The target is a DUF4292 domain-containing protein from Flavobacterium.

Target sequence: MKSKILIIAFTLLFTLISCKGEKDNILNPENTLKDEKKNEFFSVEMSVICTREDNFAVYYTEDGTINFTGEKAIWSGVLGQEGSQKVMFNFPEDVIPTHIRFDLGFNKEQGDITVEKFKLDYYGKSFEAKGSDFLKYFIQNDSVKTEINEVNGTITILKNPKGFSPPFYYPHQALLDEISKITN

Starting minibinder: SDEEKQYHLDFINSQLAFNGLEVVTKEQFRKFFEKYIVKEGLKFHGNLTKEQLQEVLKAIEEAAKE

Modelled complex:
Amino acid sequence: MKSKILIIAFTLLFTLISCKGEKDNILNPENTLKDEKKNEFFSVEMSVICTREDNFAVYYTEDGTINFTGEKAIWSGVLGQEGSQKVMFNFPEDVIPTHIRFDLGFNKEQGDITVEKFKLDYYGKSFEAKGSDFLKYFIQNDSVKTEINEVNGTITILKNPKGFSPPFYYPHQALLDEISKITN
Amino acid sequence: SDEEKQYHLDFINSQLAFNGLEVVTKEQFRKFFEKYIVKEGLKFHGNLTKEQLQEVLKAIEEAAKE
Repeated sequence: MKSKILIIAFTLLFTLISCKGEKDNILNPENTLKDEKKNEFFSVEMSVICTREDNFAVYYTEDGTINFTGEKAIWSGVLGQEGSQKVMFNFPEDVIPTHIRFDLGFNKEQGDITVEKFKLDYYGKSFEAKGSDFLKYFIQNDSVKTEINEVNGTITILKNPKGFSPPFYYPHQALLDEISKITN
Repeated sequence: SDEEKQYHLDFINSQLAFNGLEVVTKEQFRKFFEKYIVKEGLKFHGNLTKEQLQEVLKAIEEAAKE
């Protein structure tokens, strides 16, 4: 009986946290740390526009392969809003990735996602690209049907007859080269 | 459904590992996923604090024993 009371309170807390984020399009002073680089370790920054809240991820490997695992992923919450937002993926101190994969949310109700730019940083070295160059650095994957507007970097998630599958993109060789340049 | 479970597991396990906490298997996670995420509609948005991750671990362990 007492464990059910704890579980109910736990569920209620998570529900309240989830609902609270829906309300604000206004800049919150507490979000200042999310807009700033916290450390010199490897990081990925994306400037995006999306209309529904979601969780984006950067999966990574350190071994020169594309064998991504769930434990090696950096997640970041994104707001549903009309304006641009910065999404930061800050890697742990001792991690130097060889490959990264972008997972662009799992909200079934998500609309188009515009990637305006993305940036890699490592100890003062950086690489930046426009979202319109997305397919130069990322491989469109046959398992998840998306359409990418190469003029403005807008990603449209196409219908999947088998149900929703989160879109993700493997790294192109050009991206691997840029990662290597800033980490060596 | 199995893909959805895998994504929620990845969301939790990556954060557990980042905070130095022990990760859970898909089997350990299964009943928590069915009870709280599927049936009760629990949703995660943004990273969890270490304290919240510890509460999630407790709930996963309790659900796995039921």

Nothing here is measured in the laboratory: all structures and outcomes are computational predictions.

## Position 32

What does F32V do in the binder's second helix? The variant ranks lower than the starting design. F32 has no steady contact with the target, yet with valine the complex cannot be placed with confidence. The larger ring may support the binder's own fold.

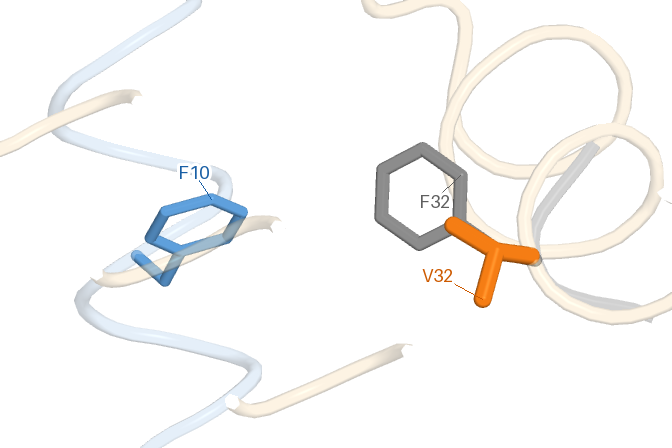
F32V laid onto the earlier pose near target F10, with the old side chain gray, the new one orange and the target blue. Dashes in these pictures mark polar contacts in a single prediction; the text follows the consensus of the predictions, so the two can differ.

## Positions 11 and 42

How do F11Q and L42S fare together? They rank far lower. Binder F11, in the first helix, lies against target N55 and W75, while loop residue L42 only grazes target T11, F14 and T15. With both made polar, no reliable pose emerges. Losing the aromatic packing is a plausible cause, but the changes are not separated.

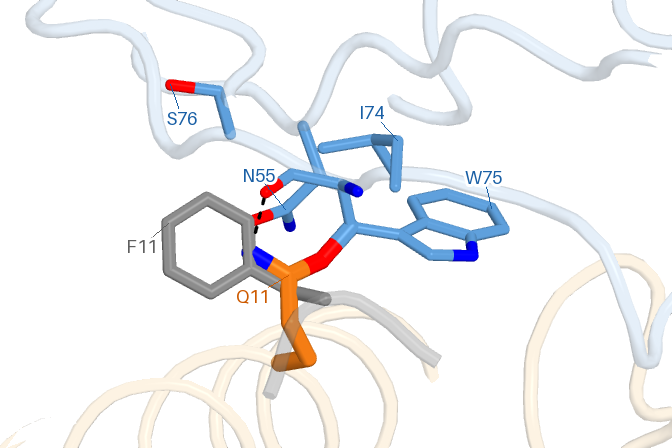
F11Q with target N55, I74, W75 and S76.

## Position 5

What about K5L, in the first helix? This variant ranks higher and becomes the best design so far. The pose shifts, but neither side chain holds a contact with the target, so contacts do not explain the gain.

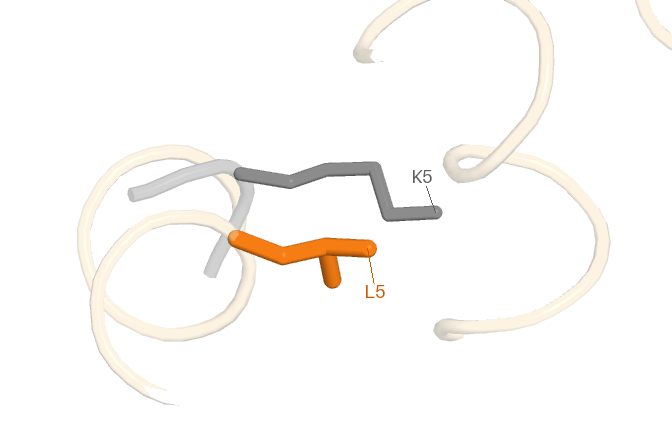
K5L, with no target residue close enough to draw.

## Position 46

What follows from G46L, in the loop between the second and third helices? The ranking falls far lower. The binder's glycine makes a backbone hydrogen bond to target N55, and leucine leaves the binding mode uncertain. Glycine takes little room and allows unusual backbone angles, either of which this loop may need.

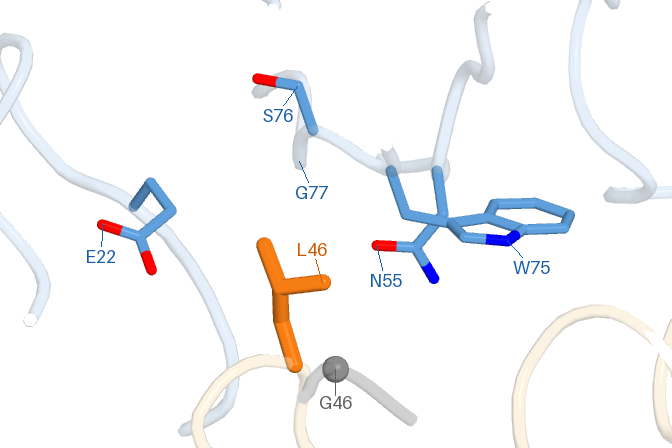
G46L with target E22, N55, W75, S76 and G77.

## Position 40

Does removing a charge with E40Q matter? The variant ranks about level with the best design so far and is not kept. The pose moves, but this position in the second helix engages the target with neither residue.

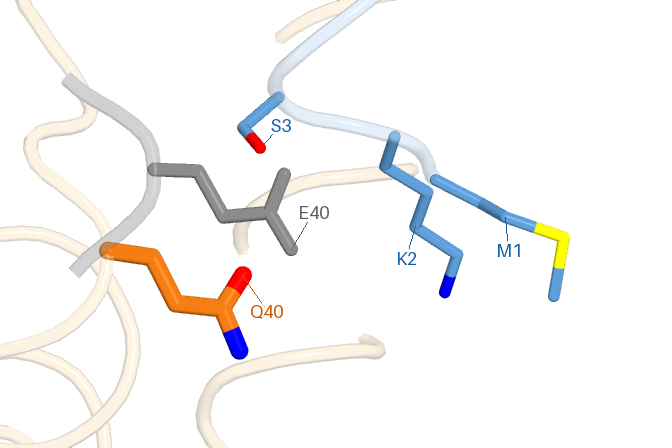
E40Q with target M1, K2 and S3.

## Position 48

And L48I, which swaps a loop residue for its isomer? It ranks lower. Neither residue keeps a target contact, so the cause is unclear. Isoleucine branches closer to the backbone, which might disturb the loop and account for the shifted pose.

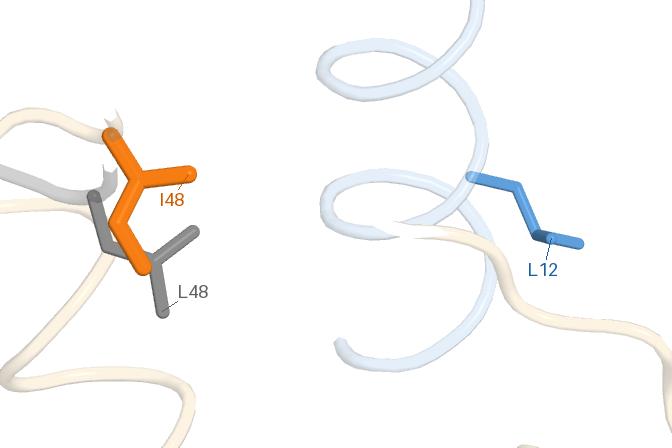
L48I with target L12.

## Position 15

How does the first helix take Q15L? The design ranks far lower. Binder Q15 only brushes target W75, yet leucine yields no dependable pose. So light a contact explains little, though the glutamine's polar tip may matter here.

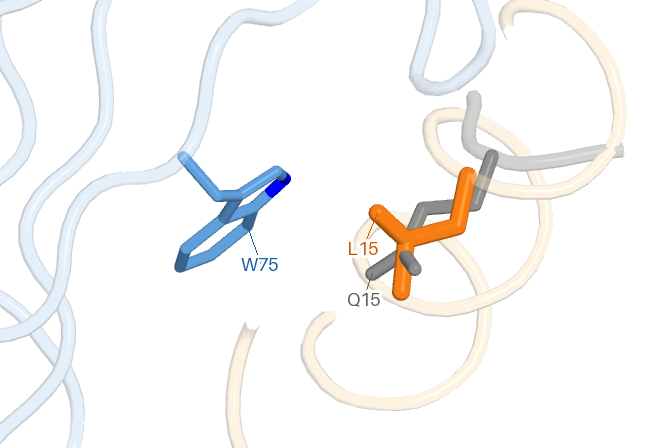
Q15L with target W75.

## Position 11

What happens with F11P alone? This ranks far lower than the best design so far, where binder F11 nestles against target N55, W75 and F106. With proline there is no convincing complex. It removes the aromatic ring and also tends to break helices, so both packing and fold may suffer.

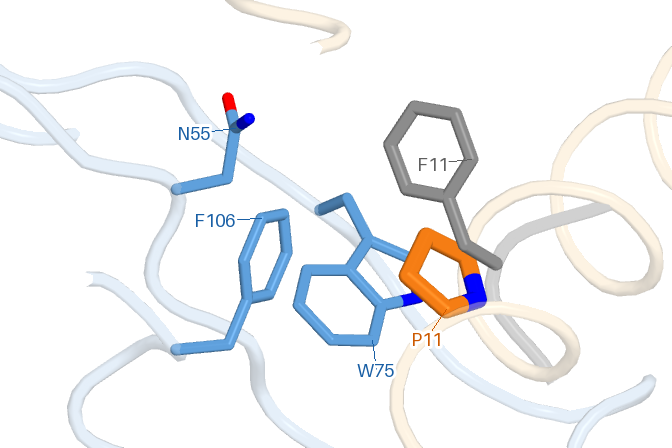
F11P with target N55, W75 and F106.

## Positions 11 and 44

Suppose both sites stay hydrophobic, with F11V and F44M? The pair ranks far lower. Binder F11 packs on target N55, W75 and F106, and F44 bonds through its backbone to N55, but the variant has no trustworthy pose. Neither change is isolated. Still, every variant replacing F11 has fared badly, suggesting that its large, flat ring matters.

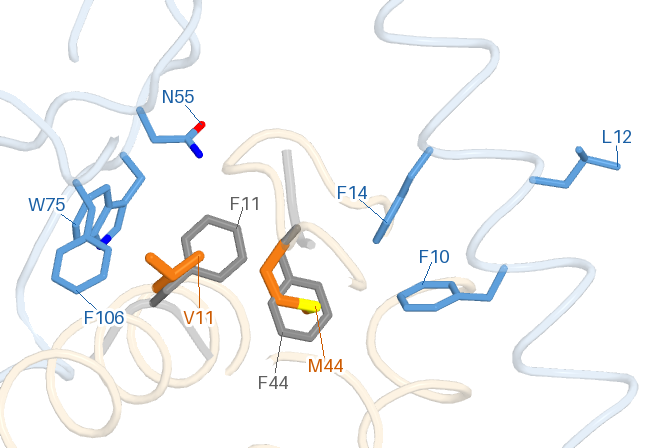
F11V and F44M with target F10, L12, F14, N55, W75 and F106.

## Positions 42 and 44

Where do the loop changes L42S and F44L leave the design? It ranks lower. In a shifted pose, binder S42 skims target F14, where L42 had no steady contact, and L44 keeps the backbone hydrogen bond to target N55. That bond evidently does not require phenylalanine. The contacts leave the drop unexplained, and either change could be responsible.

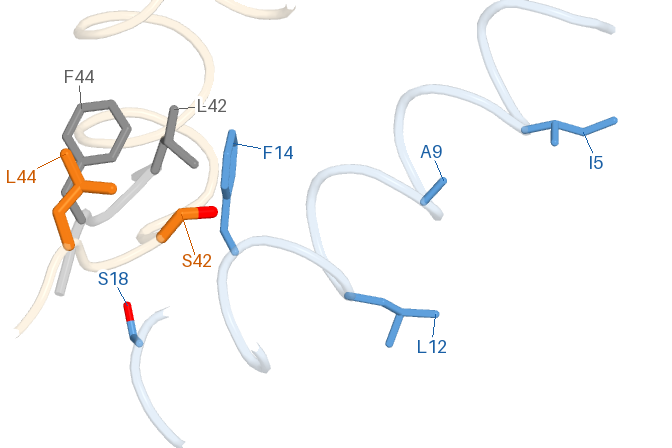
F44L and L42S with target I5, A9, L12, F14 and S18.

## Position 22

What comes of reversing a charge with E22K? The variant ranks higher, so the change joins K5L in the best design so far. This binder loop position has no lasting target contact before or after. The pose shifts, and a longer-range electrostatic effect is possible, but no salt bridge to the target accounts for the gain.

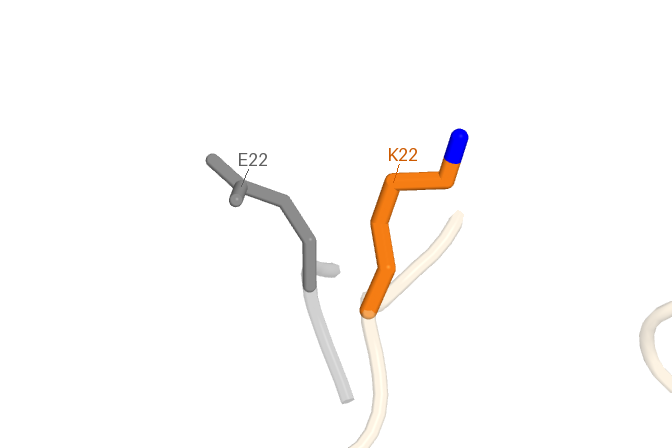
E22K, with no target residue near enough to draw.

## Position 45

How does H45N compare? It ranks far lower. The binder's histidine packs on target E53, D54 and G77 and hydrogen-bonds to the backbone of D54 and V78. In a shifted pose, asparagine keeps those bonds and the E53 contact but loses the other packing. Hydrogen bonding alone seems insufficient, and the ring's shape may count too.

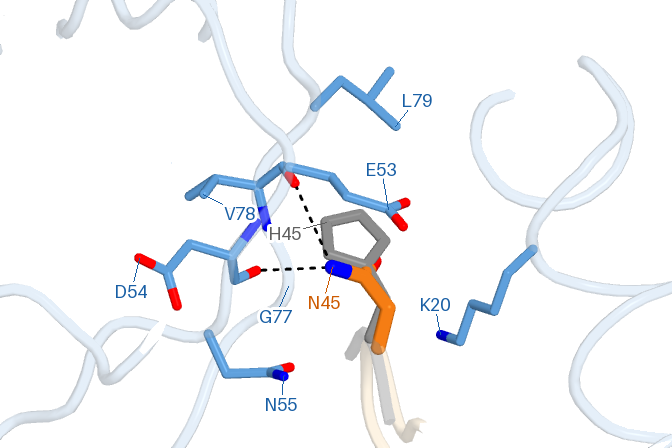
H45N with target K20, E53, D54, N55, G77, V78 and L79.

## Position 18

What is the effect of F18Q, in the first helix? The design ranks higher, and Q18 is carried forward. Binder F18 rests on target A73, I74 and P92. Glutamine gives up that packing and, as the pose adjusts, hydrogen-bonds to the backbone of A73. An available backbone group on this target strand may be better served by an amide than by a nonpolar ring.

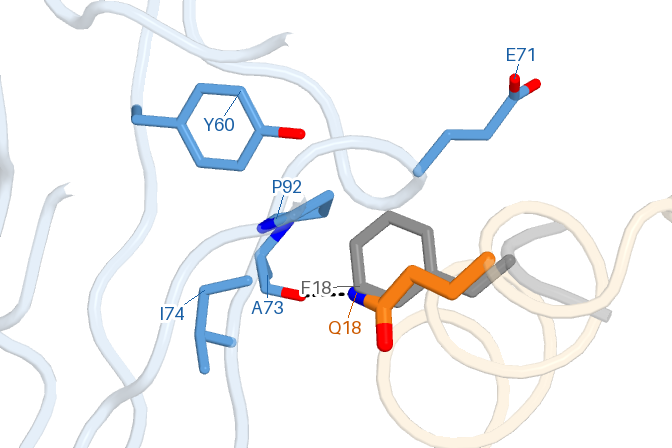
F18Q with target Y60, E71, A73, I74 and P92.

## Positions 14 and 45

What if S14N and H45P come together? The result ranks far lower. Binder S14 packs on target E71 and A73 and hydrogen-bonds to W75, whereas N14 bonds to the A73 backbone and only packs on W75. Binder P45 trades histidine's contacts with target E53, D54 and V78 for packing on target F14 and a backbone bond to N55.

The pose shifts, and the binder also loses its hydrogen bonds from Q18 to target A73 and from F44 to target N55, along with V23's packing on target E71. The new contacts apparently cannot compensate, though neither change can be blamed alone.

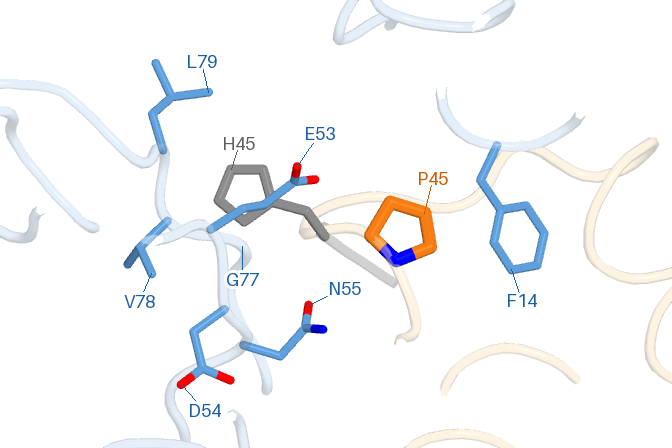
H45P with target F14, E53, D54, N55, G77, V78 and L79.

## Positions 3 and 54

How do E3Y and Q54K fare as a pair? They rank higher, and both enter the best design so far. Binder E3, early in the first helix, only grazes target F164, S165 and P166, while tyrosine settles against P166. Aromatic rings often pack well on proline. Position 54, in the third helix, has no steady target contact either way, and the shifted pose brings binder L42 onto target F14. The tyrosine is an appealing explanation, but it is never tried alone.

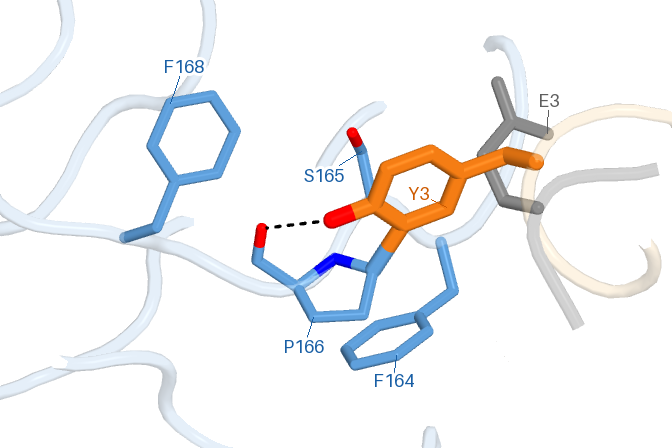
E3Y with target F164, S165, P166 and F168.

## Positions 49 and 52

What about T49V in the loop, with Q52W in the third helix? This variant ranks far lower and is not kept. Neither original residue holds a target contact, nor does V49, and W52 merely brushes target F10. Elsewhere, binder S14 loses its packing on target E71, and binder Q18 and N47 lose their bonds to the backbone of target A73 and W75, respectively. These losses may explain the drop, but which change causes them is unknown.

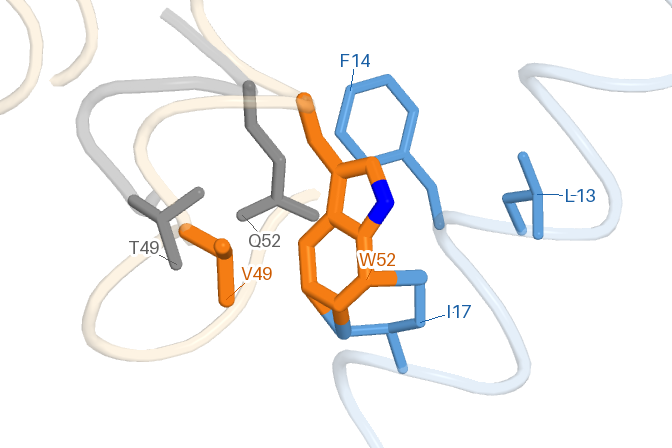
Q52W and T49V with target L13, F14 and I17.

## What the target wants

The best design overall carries E3Y, K5L, F18Q, E22K and Q54K. It ranks far higher than the start, and its interface is predicted with confidence.

Final sequence: SDYELQYHLDFINSQLAQNGLKVVTKEQFRKFFEKYIVKEGLKFHGNLTKEQLKEVLKAIEEAAKE

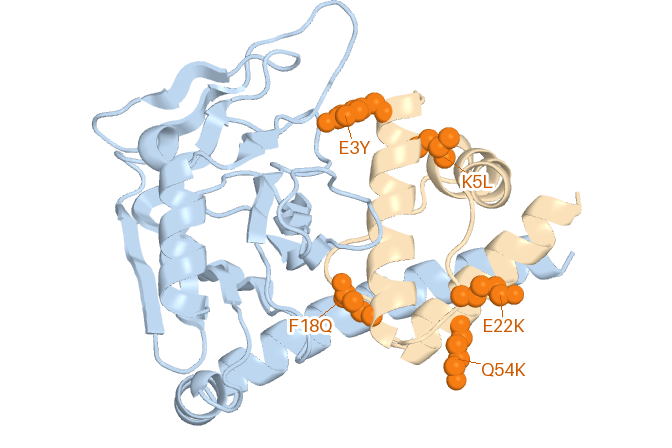
The whole final complex, with the target pale blue, the binder pale orange and the changed side chains as orange spheres.

The predictions favor a first helix with aromatic residues around target W75 and F106. Binder F11 packs on both and on target N55, while binder Y7 packs on both and hydrogen-bonds to target D103. Binder Y3 adds a ring against target P166. Polar side chains complete this face, with binder D10 bonding to target Y59, S14 to target W75, and Q18 to the backbone of target A73. Y7 and D10 are never varied, so their value is inferred from contacts alone.

The other anchor is the binder's loop from F44 to N47. F44 and G46 make backbone bonds to target N55, H45 reaches the backbone of target D54 and V78, and N47 that of W75. Here the predictions favor histidine at 45 and glycine at 46.

They argue against replacing binder F11, adding bulk at 46 or putting leucine at 15. Residues without steady target contacts also deserve care: leucine at 5 and lysine at 22 are favored, while valine at 32 and isoleucine at 48 are not.